The binder, an antibody Fv, covered a surface of a bacterial response regulator made of helices and neighboring loops, where arginines lay beside hydrophobic side chains. All structures and binding changes here were predicted by computation, not observed in experiments.

Target sequence: MSVDTRMHELLIGGAPASVIGMQRVLVVDDDPAVQRVLQRTIGRMDLDVRICEDGDEALALVRSQLQPFGLAILDRNIPGTSGAELVNALRAISPAIRIMMISGDEAIVDEAELLECGVEGLLVKPFELSEIRSRIMRLLDCPDIC

Starting binder: VH: QVQLVQSGAEVKKPGSSVKVSCKASGGNFDDATYSWVRQAPGQGLEWMGWIVPLLDETNYAQKFQGRVIITADESSNTAYMELNSLKSEDTAVYYCAKAKAYGVDKDYPPGSTPLDIWGQGTMVTVSS VL: DIVLTQTPLSLPVSLGDQASISCRSSQSLVDSYGDNALHWYLQKPGQSPKLLIYKASNRYSGVPDRFSGSGSGTDFTLKISRVEAEDLGVYFCSQNLENGPITFGAGTKLELK

In silico complex, binder last:
């Protein structure tokens, strides 16, 4: 089965990416230390991870890819399109994408704002690597990968 | 939960080297940083260095820089500490200990994380 | 390196006494997240150190509530409200502020009078 055929089925069916094999995670964070940690943590879960430094790069990447992302992990403090605007834009391109946010400051994020945006969780830095691993597994519904 | 089991006691001659192992079980090896801490007989605790297996990064106490090598083997979930050019004053119990690894904005490893799980210790005796 | 000064170095007690141990740091231990990077360990004879209190005031899992930690910045205190026989041993404070070297206090031996 070609990669394009698998990605087409994900886009049409809206099914969880876990039924197609290797799943893709988008990370949007401009901090090189966070990028490196997440790239290695997620890569060792046998997931395809892509890193973007800003929201506009992330939107361009998602528009250009035939292979959908099952999950986006978004930092609140990034250049370009961010926050609720970025979440809404990503959902417009990829309606099935699951979204989790990370933040250095819990006080900035209102729980009601998160629910209105459809964000499926918030992690405050510093976060345990076991915590983010567990959340990724749950949001991707990947019982056998991790 | 996570357990750290160290290799057995060793008797060494001055000028030789020792390599102590620390096998982790019951958790994800990459979810932690591993430190080596020694204690000479009747003395306090002395930190030697740490490794972040996820990133294969090390940090050594200045006193041991150039004499200590800390490594990790993910395939065996084992951290190692090698101390070279042994002297009688290196006679001590050598502990491995772990701290949880966290993601952060600026610094890695994450600050302020305690050494929550300790190995049983390895006595290294250096004598003629 | 950050120097930790513990007082007293020896603390003779009777069972049931309250005990108090001080740890003073040569510089602030408040990290970039607002936490105090100061931890307390107990080492019983012939055993490895065990974590008691982390980040100045948080009891580690399984630690009895007769242990409490307090302080911020440079001055920290460990208290035992009612000393029991299993509490005897050497208490160490330790700091692991961010990317710096980990250091320990010299230890306080809690022992029977």
């Amino acid at each position: 089965m070609s990669v394009d055929t698998r990605m087409h089925e994900l886009l049409i069916g809206g099914a969880p990416a876990s039924v197609i094999g290797m799943q893709r995670v988008l990370v949007v964070d401009d901090d090189p230390a966070v990028q490196r940690v997440l790239q290695r943590t997620i890569g060792r879960m046998d997931l395809d991870v892509r890193i973007c430094e800003d929201g506009d790069e992330a939107l361009a990447l998602v528009r250009s890819q035939l292979q959908p992302f099952g999950l986006a992990i978004l930092d609140r403090n990034i250049p370009g399109t961010s926050g609720a605007e970025l979440v809404n834009a990503l959902r417009a391109i990829s309606p099935a994408i699951r979204i989790m946010m990370i933040s250095g400051d819990e006080a900035i994020v209102d729980e009601a704002e998160l629910l209105e945006c459809g964000v499926e969780g918030l992690l405050v830095k510093p976060f345990e690597l076991s915590e983010i691993r567990s959340r990724i597994m749950r949001l991707l519904d990947c019982p056998d990968i991790c | 939960q996570v357990q750290l089991v160290q290799s057995g006691a060793e008797v060494k001659k001055p000028g030789s080297s020792v390599k102590v192992s620390c096998k982790a079980s019951g958790g994800n090896f990459d979810d932690a940083t591993y430190s080596w801490v020694r204690q000479a007989p009747g003395q306090g605790l002395e930190w030697m260095g740490w490794i972040v297996p996820l990133l294969d990064e090390t940090n050594y106490a200045q006193k041991f820089q150039g004499r200590v090598i800390i490594t990790a083997d993910e395939s065996s979930n084992t951290a190692y500490m090698e101390l070279n050019s042994l002297k009688s004053e290196d006679t001590a119990v050598y502990y491995c200990a772990k701290a949880k690894a966290y993601g952060v904005d600026k610094d890695y490893p994450p600050g302020s994380t305690p050494l929550d799980i300790w190995g049983q210790g390895t006595m290294v005796t250096v004598s003629s | 390196d950050i120097v930790l000064t513990q007082t007293p170095l020896s603390l003779p007690v009777s069972l049931g006494d309250q005990a108090s141990i001080s740890c003073r740091s040569s510089q602030s231990l408040v990290d970039s997240y607002g936490d105090n990077a100061l931890h307390w360990y107990l080492q019983k004879p012939g055993q490895s150190p065990k974590l008691l209190i982390y980040k100045a005031s948080n009891r580690y899992s399984g630690v009895p509530d007769r242990f409490s930690g307090s302080g911020s910045g440079t001055d920290f205190t460990l208290k035992i409200s009612r000393v029991e026989a299993e509490d005897l041993g050497v208490y160490f404070c330790s700091q692991n502020l961010e990317n710096g070297p980990i250091t320990f206090g010299a230890g306080t031996k809690l022992e029977l009078k």

Residues are numbered sequentially along each chain, not by an antibody numbering scheme.

## Candidate 1

Four heavy-chain replacements came together: Asn28 to Ile in CDR-H1, and Pro53 to Ile, Leu55 to Lys and Glu57 to Ile in CDR-H2. Asn28 and Pro53 had grazed target Arg133 and Arg44, respectively, while Leu55 lay against target Arg36 and Glu57 formed a salt bridge with it.

Against the target, the set was predicted to be strongly unfavorable. No reliable pose emerged. Removing an acid and adding a lysine near Arg36 may have caused repulsion, but no replacement was tested alone.

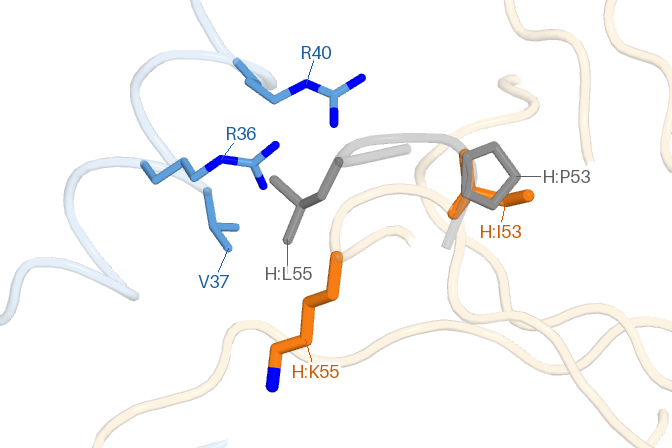
Heavy-chain Leu55 to Lys and Pro53 to Ile near target Arg36, Val37 and Arg40, with old side chains gray, new ones orange and target residues blue. Only one of the repeated predictions is pictured each time, with dashes for its possible hydrogen bonds; the discussion ignores those that don't recur across predictions.

## Candidate 2

Heavy-chain Asp31 to Ser changed a CDR-H1 residue that touched target Ser130 and paired with target Arg133.

Introduced into the binder, it gave a compromised predicted affinity. The pose was uncertain, though a short, neutral serine plausibly could not reproduce the carboxylate's interactions.

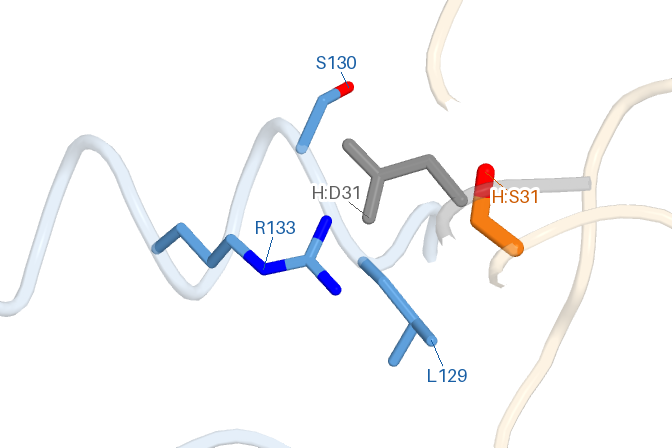
Heavy-chain Asp31 to Ser near target Leu129, Ser130 and Arg133.

## Candidate 3

Heavy-chain Leu54 to Tyr altered a CDR-H2 residue that rested against target Arg40 and Arg44 and hydrogen-bonded to both through its backbone.

My read was a probable loss in predicted affinity. The complex could not be modelled with confidence, but a rigid ring may have fitted poorly beside the arginines.

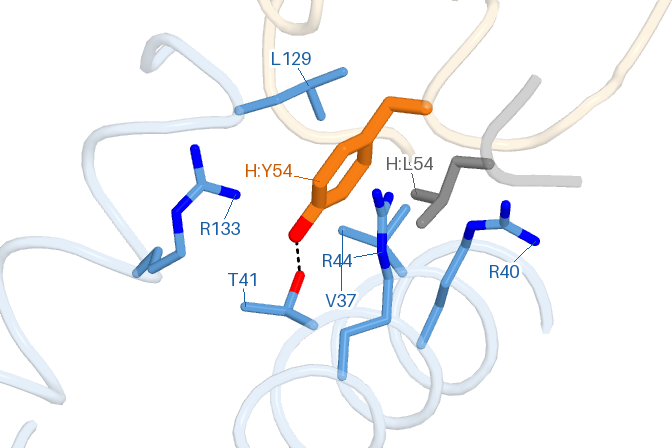
Heavy-chain Leu54 to Tyr near target Val37, Arg40, Thr41 and Arg44.

## Candidate 4

Heavy-chain Val104 to Ala shortened a CDR-H3 side chain that sat against target Pro126.

The computed effect on binding was very unfavorable. With no dependable pose, I could only infer that the branched side chain had supplied packing or shaped the loop.

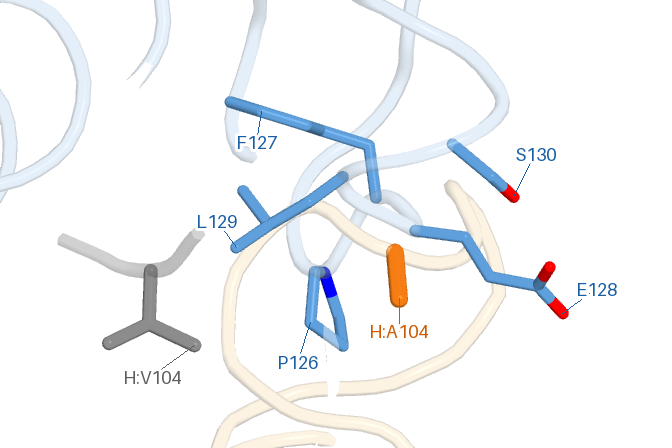
Heavy-chain Val104 to Ala, laid onto the earlier pose, near target Pro126, Phe127 and Glu128.

## Candidate 5

Heavy-chain Leu54 to Phe placed a ring without a hydroxyl where leucine met target Arg40 and Arg44.

The resulting binder had a lower predicted affinity and no trustworthy pose. Since tyrosine had also lost ground, aromatic bulk seemed the likelier problem than the hydroxyl. The starting binder remained the working design.

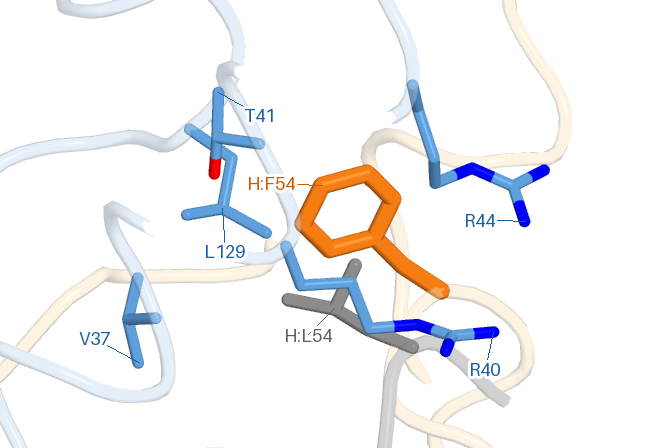
Heavy-chain Leu54 to Phe near target Val37, Arg40, Thr41 and Arg44.

## Candidate 6

Heavy-chain Gly103 to Leu added a side chain in CDR-H3, where glycine had made only a backbone-to-backbone hydrogen bond with target Phe127.

I read this as a probable gain in modelled affinity, and it became the working design. Leucine kept the hydrogen bond and nestled against target Val34, Val37 and Phe127, apparently filling a hydrophobic space that glycine had left empty.

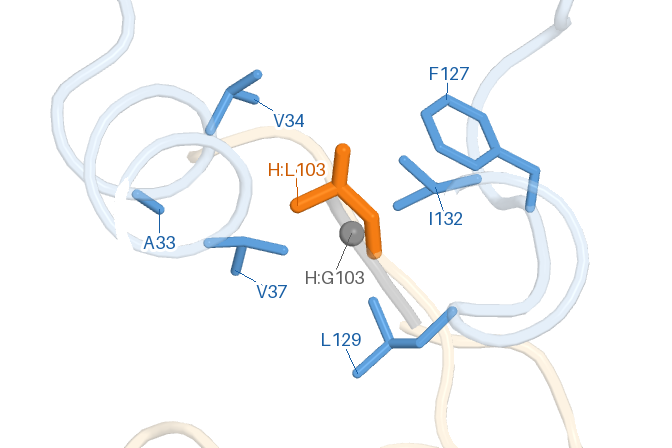
Heavy-chain Gly103 to Leu among target Val34, Val37, Phe127 and Leu129.

## Candidate 7

Heavy-chain Asp105 to Ser removed a CDR-H3 charge that formed a salt bridge with target Lys125 but also lay close to target Asp31.

For binding to the target, the prediction was favorable, and the replacement was kept. Serine only brushed target Asp31 and Ala33. Relief from repulsion between the acids probably outweighed the lost salt bridge.

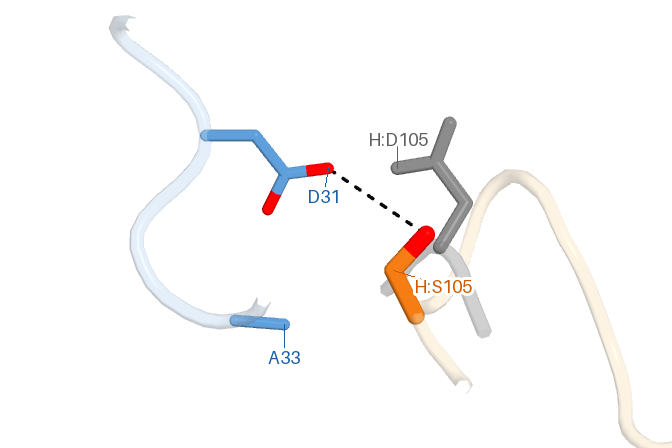
Heavy-chain Asp105 to Ser near target Asp31 and Ala33, with the old binder laid onto the new pose.

## Candidate 8

Light-chain Asn99 to Ser changed a CDR-L3 residue with no lasting target contact.

Once it was introduced, predicted affinity was essentially conserved. Serine also stayed clear of the target, which likely explained the indifference, and it was not carried forward.

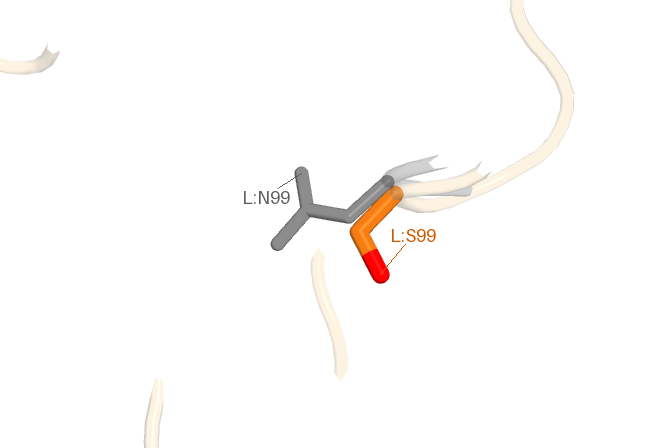
Light-chain Asn99 to Ser, with no target residue near enough to draw.

## Candidate 9

Heavy-chain Thr113 to Glu added a charge in CDR-H3, at a position that did not consistently touch the target.

My reading was a likely gain in computed affinity, and this became the working design. Glutamate made no steady contact either. Elsewhere, heavy-chain Asp31 and Leu54 gained packing against target Leu129, while the salt bridges from heavy-chain Asp31 to target Arg133 and heavy-chain Lys100 to target Glu128 disappeared. These contacts did not clearly explain the gain.

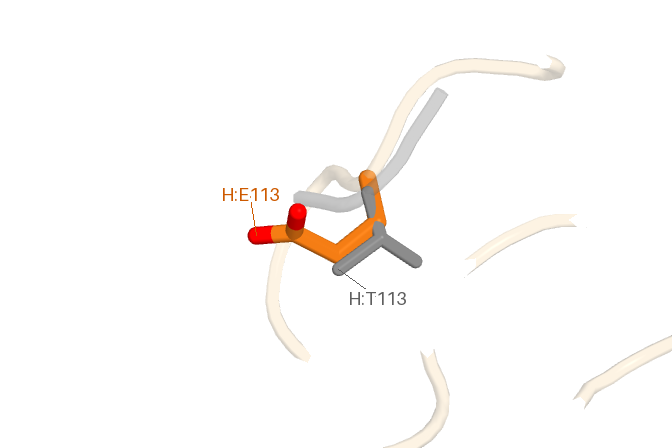
Heavy-chain Thr113 to Glu, with no target residue near enough to draw.

## Candidate 10

Heavy-chain Asn28 to Phe, Pro53 to Asp and Val104 to Thr were combined with light-chain Glu98 to Pro in CDR-L3. The three old heavy-chain residues had only skimmed target Arg133, Arg44 and Ala33, respectively, and Glu98 had no stable contact.

The combination was predicted to be favorable, and all four entered the working design. Phe28 lay against target Leu129, Ser130 and Arg133, and Asp53 formed a salt bridge with target Arg44. Thr104, branched like valine, lightly touched target Lys125 and Pro126, while Pro98 remained out of contact. The added packing and charge pairing were plausible contributors, but no single replacement could be credited.

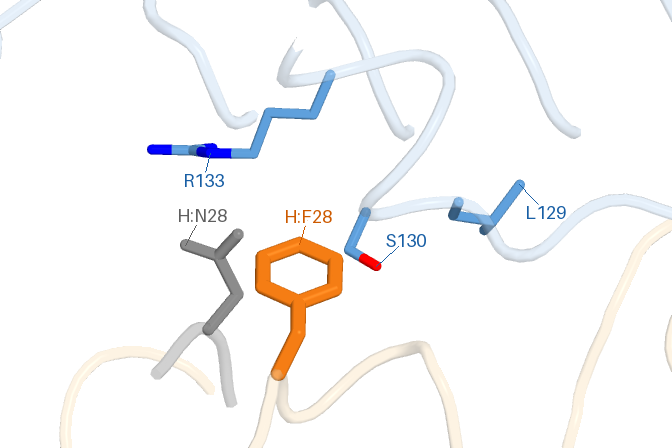
Heavy-chain Asn28 to Phe against target Leu129, Ser130 and Arg133.

## Candidate 11

Heavy-chain Tyr108 to Gln exchanged a CDR-H3 ring that leaned on target Val37 and Leu129.

In the binder, this weakened the predicted affinity. Glutamine merely grazed target Asp105, Lys125 and Pro126, and heavy-chain Phe28 lost its packing on target Leu129 and Ser130. The ring had probably covered the hydrophobic surface in a way glutamine could not.

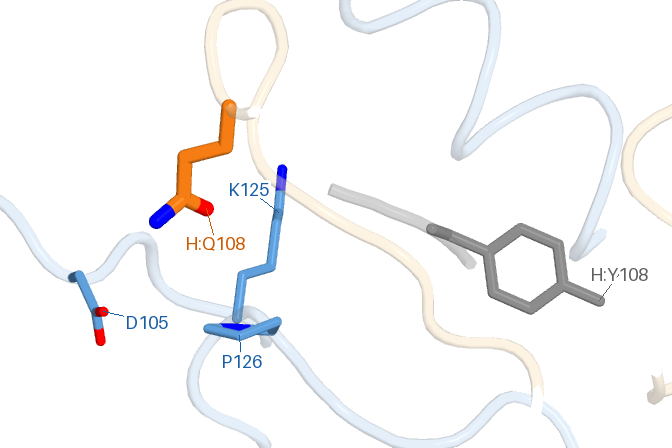
Heavy-chain Tyr108 to Gln near target Asp105, Lys125 and Pro126, with the old binder laid onto the new pose.

## Candidate 12

Heavy-chain Leu103 to Phe enlarged a residue that now touched target Val34 and Phe127 and hydrogen-bonded to the latter's backbone.

I took this as a probable loss in predicted affinity. Phenylalanine kept those contacts and also reached target Ala33, Val37 and Lys125, but heavy-chain Phe28 lost contact with target Leu129 and Ser130. The larger ring may have shifted the binder at the expense of packing elsewhere.

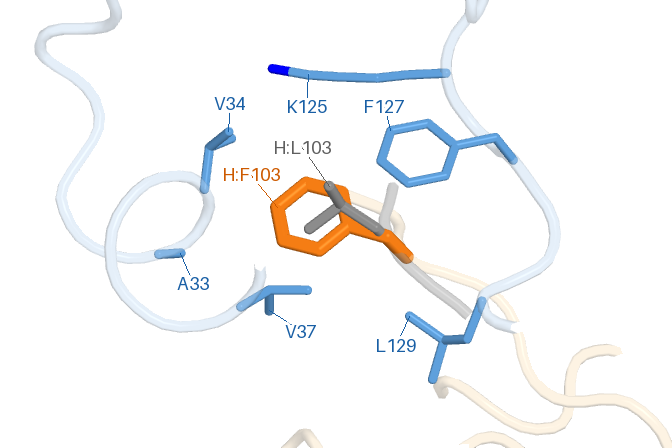
Heavy-chain Leu103 to Phe among target Ala33, Val34, Val37, Lys125 and Phe127.

## Candidate 13

Heavy-chain Leu103 to Trp put a still larger side chain where leucine met target Val34 and Phe127.

The modelled effect was strongly unfavorable. Tryptophan kept the backbone bond and touched target Val37 and Phe127, but no longer Val34. Heavy-chain Phe28 and Tyr102 also lost their packing on target Leu129 and Pro126, respectively. The series suggested a space that suited leucine and became increasingly crowded by rings.

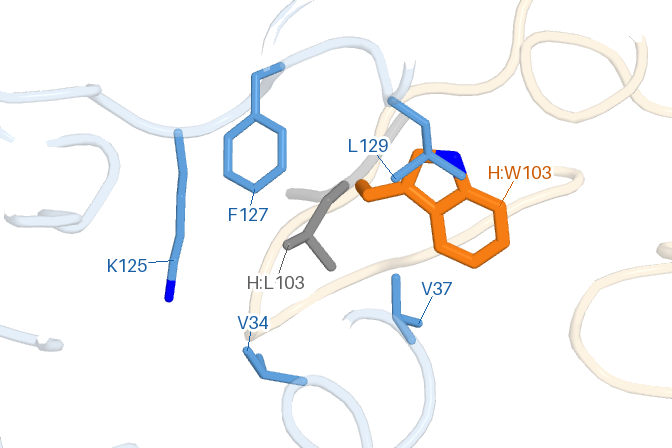
Heavy-chain Leu103 to Trp near target Val34, Val37, Lys125 and Phe127.

## Candidate 14

Heavy-chain Phe28 to Tyr added a hydroxyl to the ring lying against target Leu129, Ser130 and Arg133.

With it in place, predicted affinity was about the same, and it was not adopted. Tyrosine retained the packing and hydrogen-bonded to Arg133, a bond that perhaps only replaced bonds to water.

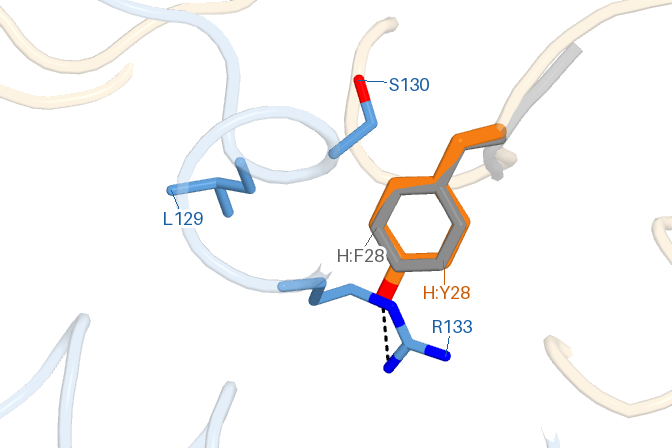
Heavy-chain Phe28 to Tyr against target Leu129, Ser130 and Arg133.

## Candidate 15

Heavy-chain Phe28 to Leu offered an aliphatic side chain to the same target residues, Leu129, Ser130 and Arg133.

My read was probably no real difference in computed affinity, so phenylalanine stayed. Leucine preserved that packing, suggesting that the site accepted hydrophobic bulk without requiring a ring.

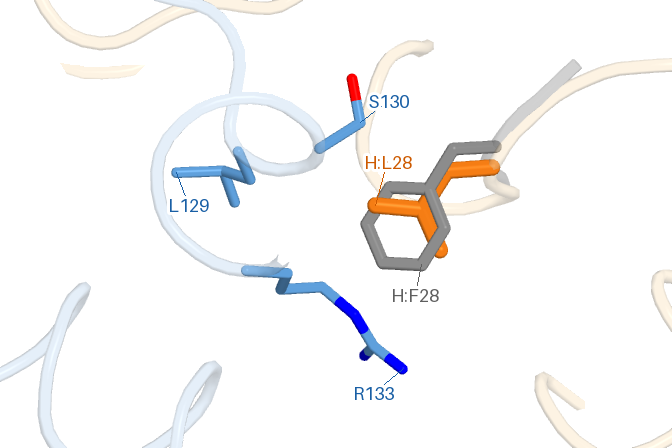
Heavy-chain Phe28 to Leu against target Leu129, Ser130 and Arg133.

## Candidate 16

Heavy-chain Tyr108 to Leu substituted a smaller hydrophobic residue for the ring on target Val37 and Leu129.

The prediction for binding was very unfavorable. Leucine held no steady target contact, and heavy-chain Phe28 again came away from target Leu129 and Ser130. Together with the glutamine result, this suggested that tyrosine's reach and shape mattered more than hydrophobicity alone.

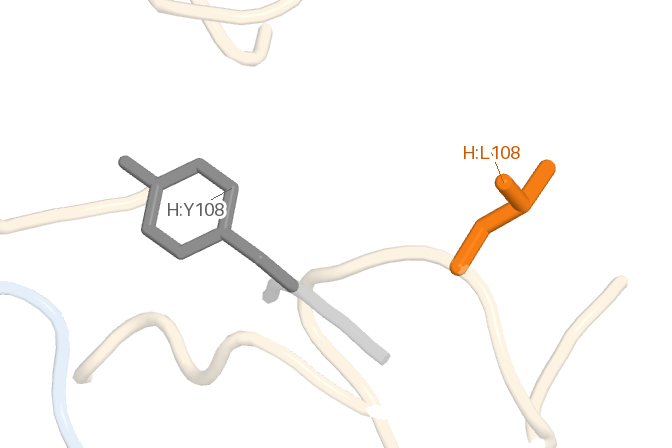
Heavy-chain Tyr108 to Leu, with the old binder laid onto the new pose and no target residue near enough to draw.

## The final design

Candidate 10 was the best overall, with a confidently modelled interface and much stronger predicted binding than the start. It carried heavy-chain Phe28, Asp53, Leu103, Thr104, Ser105 and Glu113, and light-chain Pro98.

Final binder: VH: QVQLVQSGAEVKKPGSSVKVSCKASGGFFDDATYSWVRQAPGQGLEWMGWIVDLLDETNYAQKFQGRVIITADESSNTAYMELNSLKSEDTAVYYCAKAKAYLTSKDYPPGSEPLDIWGQGTMVTVSS VL: DIVLTQTPLSLPVSLGDQASISCRSSQSLVDSYGDNALHWYLQKPGQSPKLLIYKASNRYSGVPDRFSGSGSGTDFTLKISRVEAEDLGVYFCSQNLPNGPITFGAGTKLELK

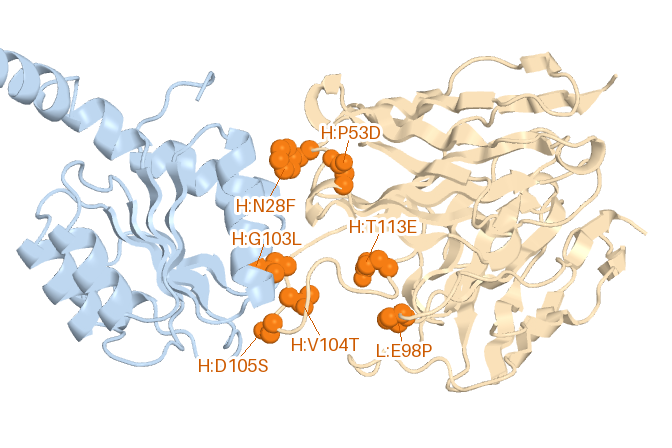
The final complex, with the target pale blue, the binder pale orange and side chains that differ from the start as orange spheres.

The predictions favored a heavy-chain interface that fitted the target's hydrophobic surface closely. Leu103 suited target Val34 and Phe127, Tyr108 covered target Val37 and Leu129, and Tyr102 lay on target Pro126 and Glu128. At heavy-chain position 28, phenylalanine, tyrosine and leucine served equally well.

The target's arginines were met by heavy-chain acids: Asp30 and Asp53 at Arg44, Asp56 at Arg40, and Glu57 at Arg36, with heavy-chain Leu54 and Leu55 packing alongside. The predictions also favored keeping heavy-chain Asp31, which ended up hydrogen-bonded to target Leu129 and Ser130, and adding Glu113, for unclear reasons.

On the heavy chain, they favored a branched residue over alanine at 104, and neutral serine over an acid at 105, near target Asp31. They argued against aromatic rings at 54 and 103, and against giving up the tyrosine at 108.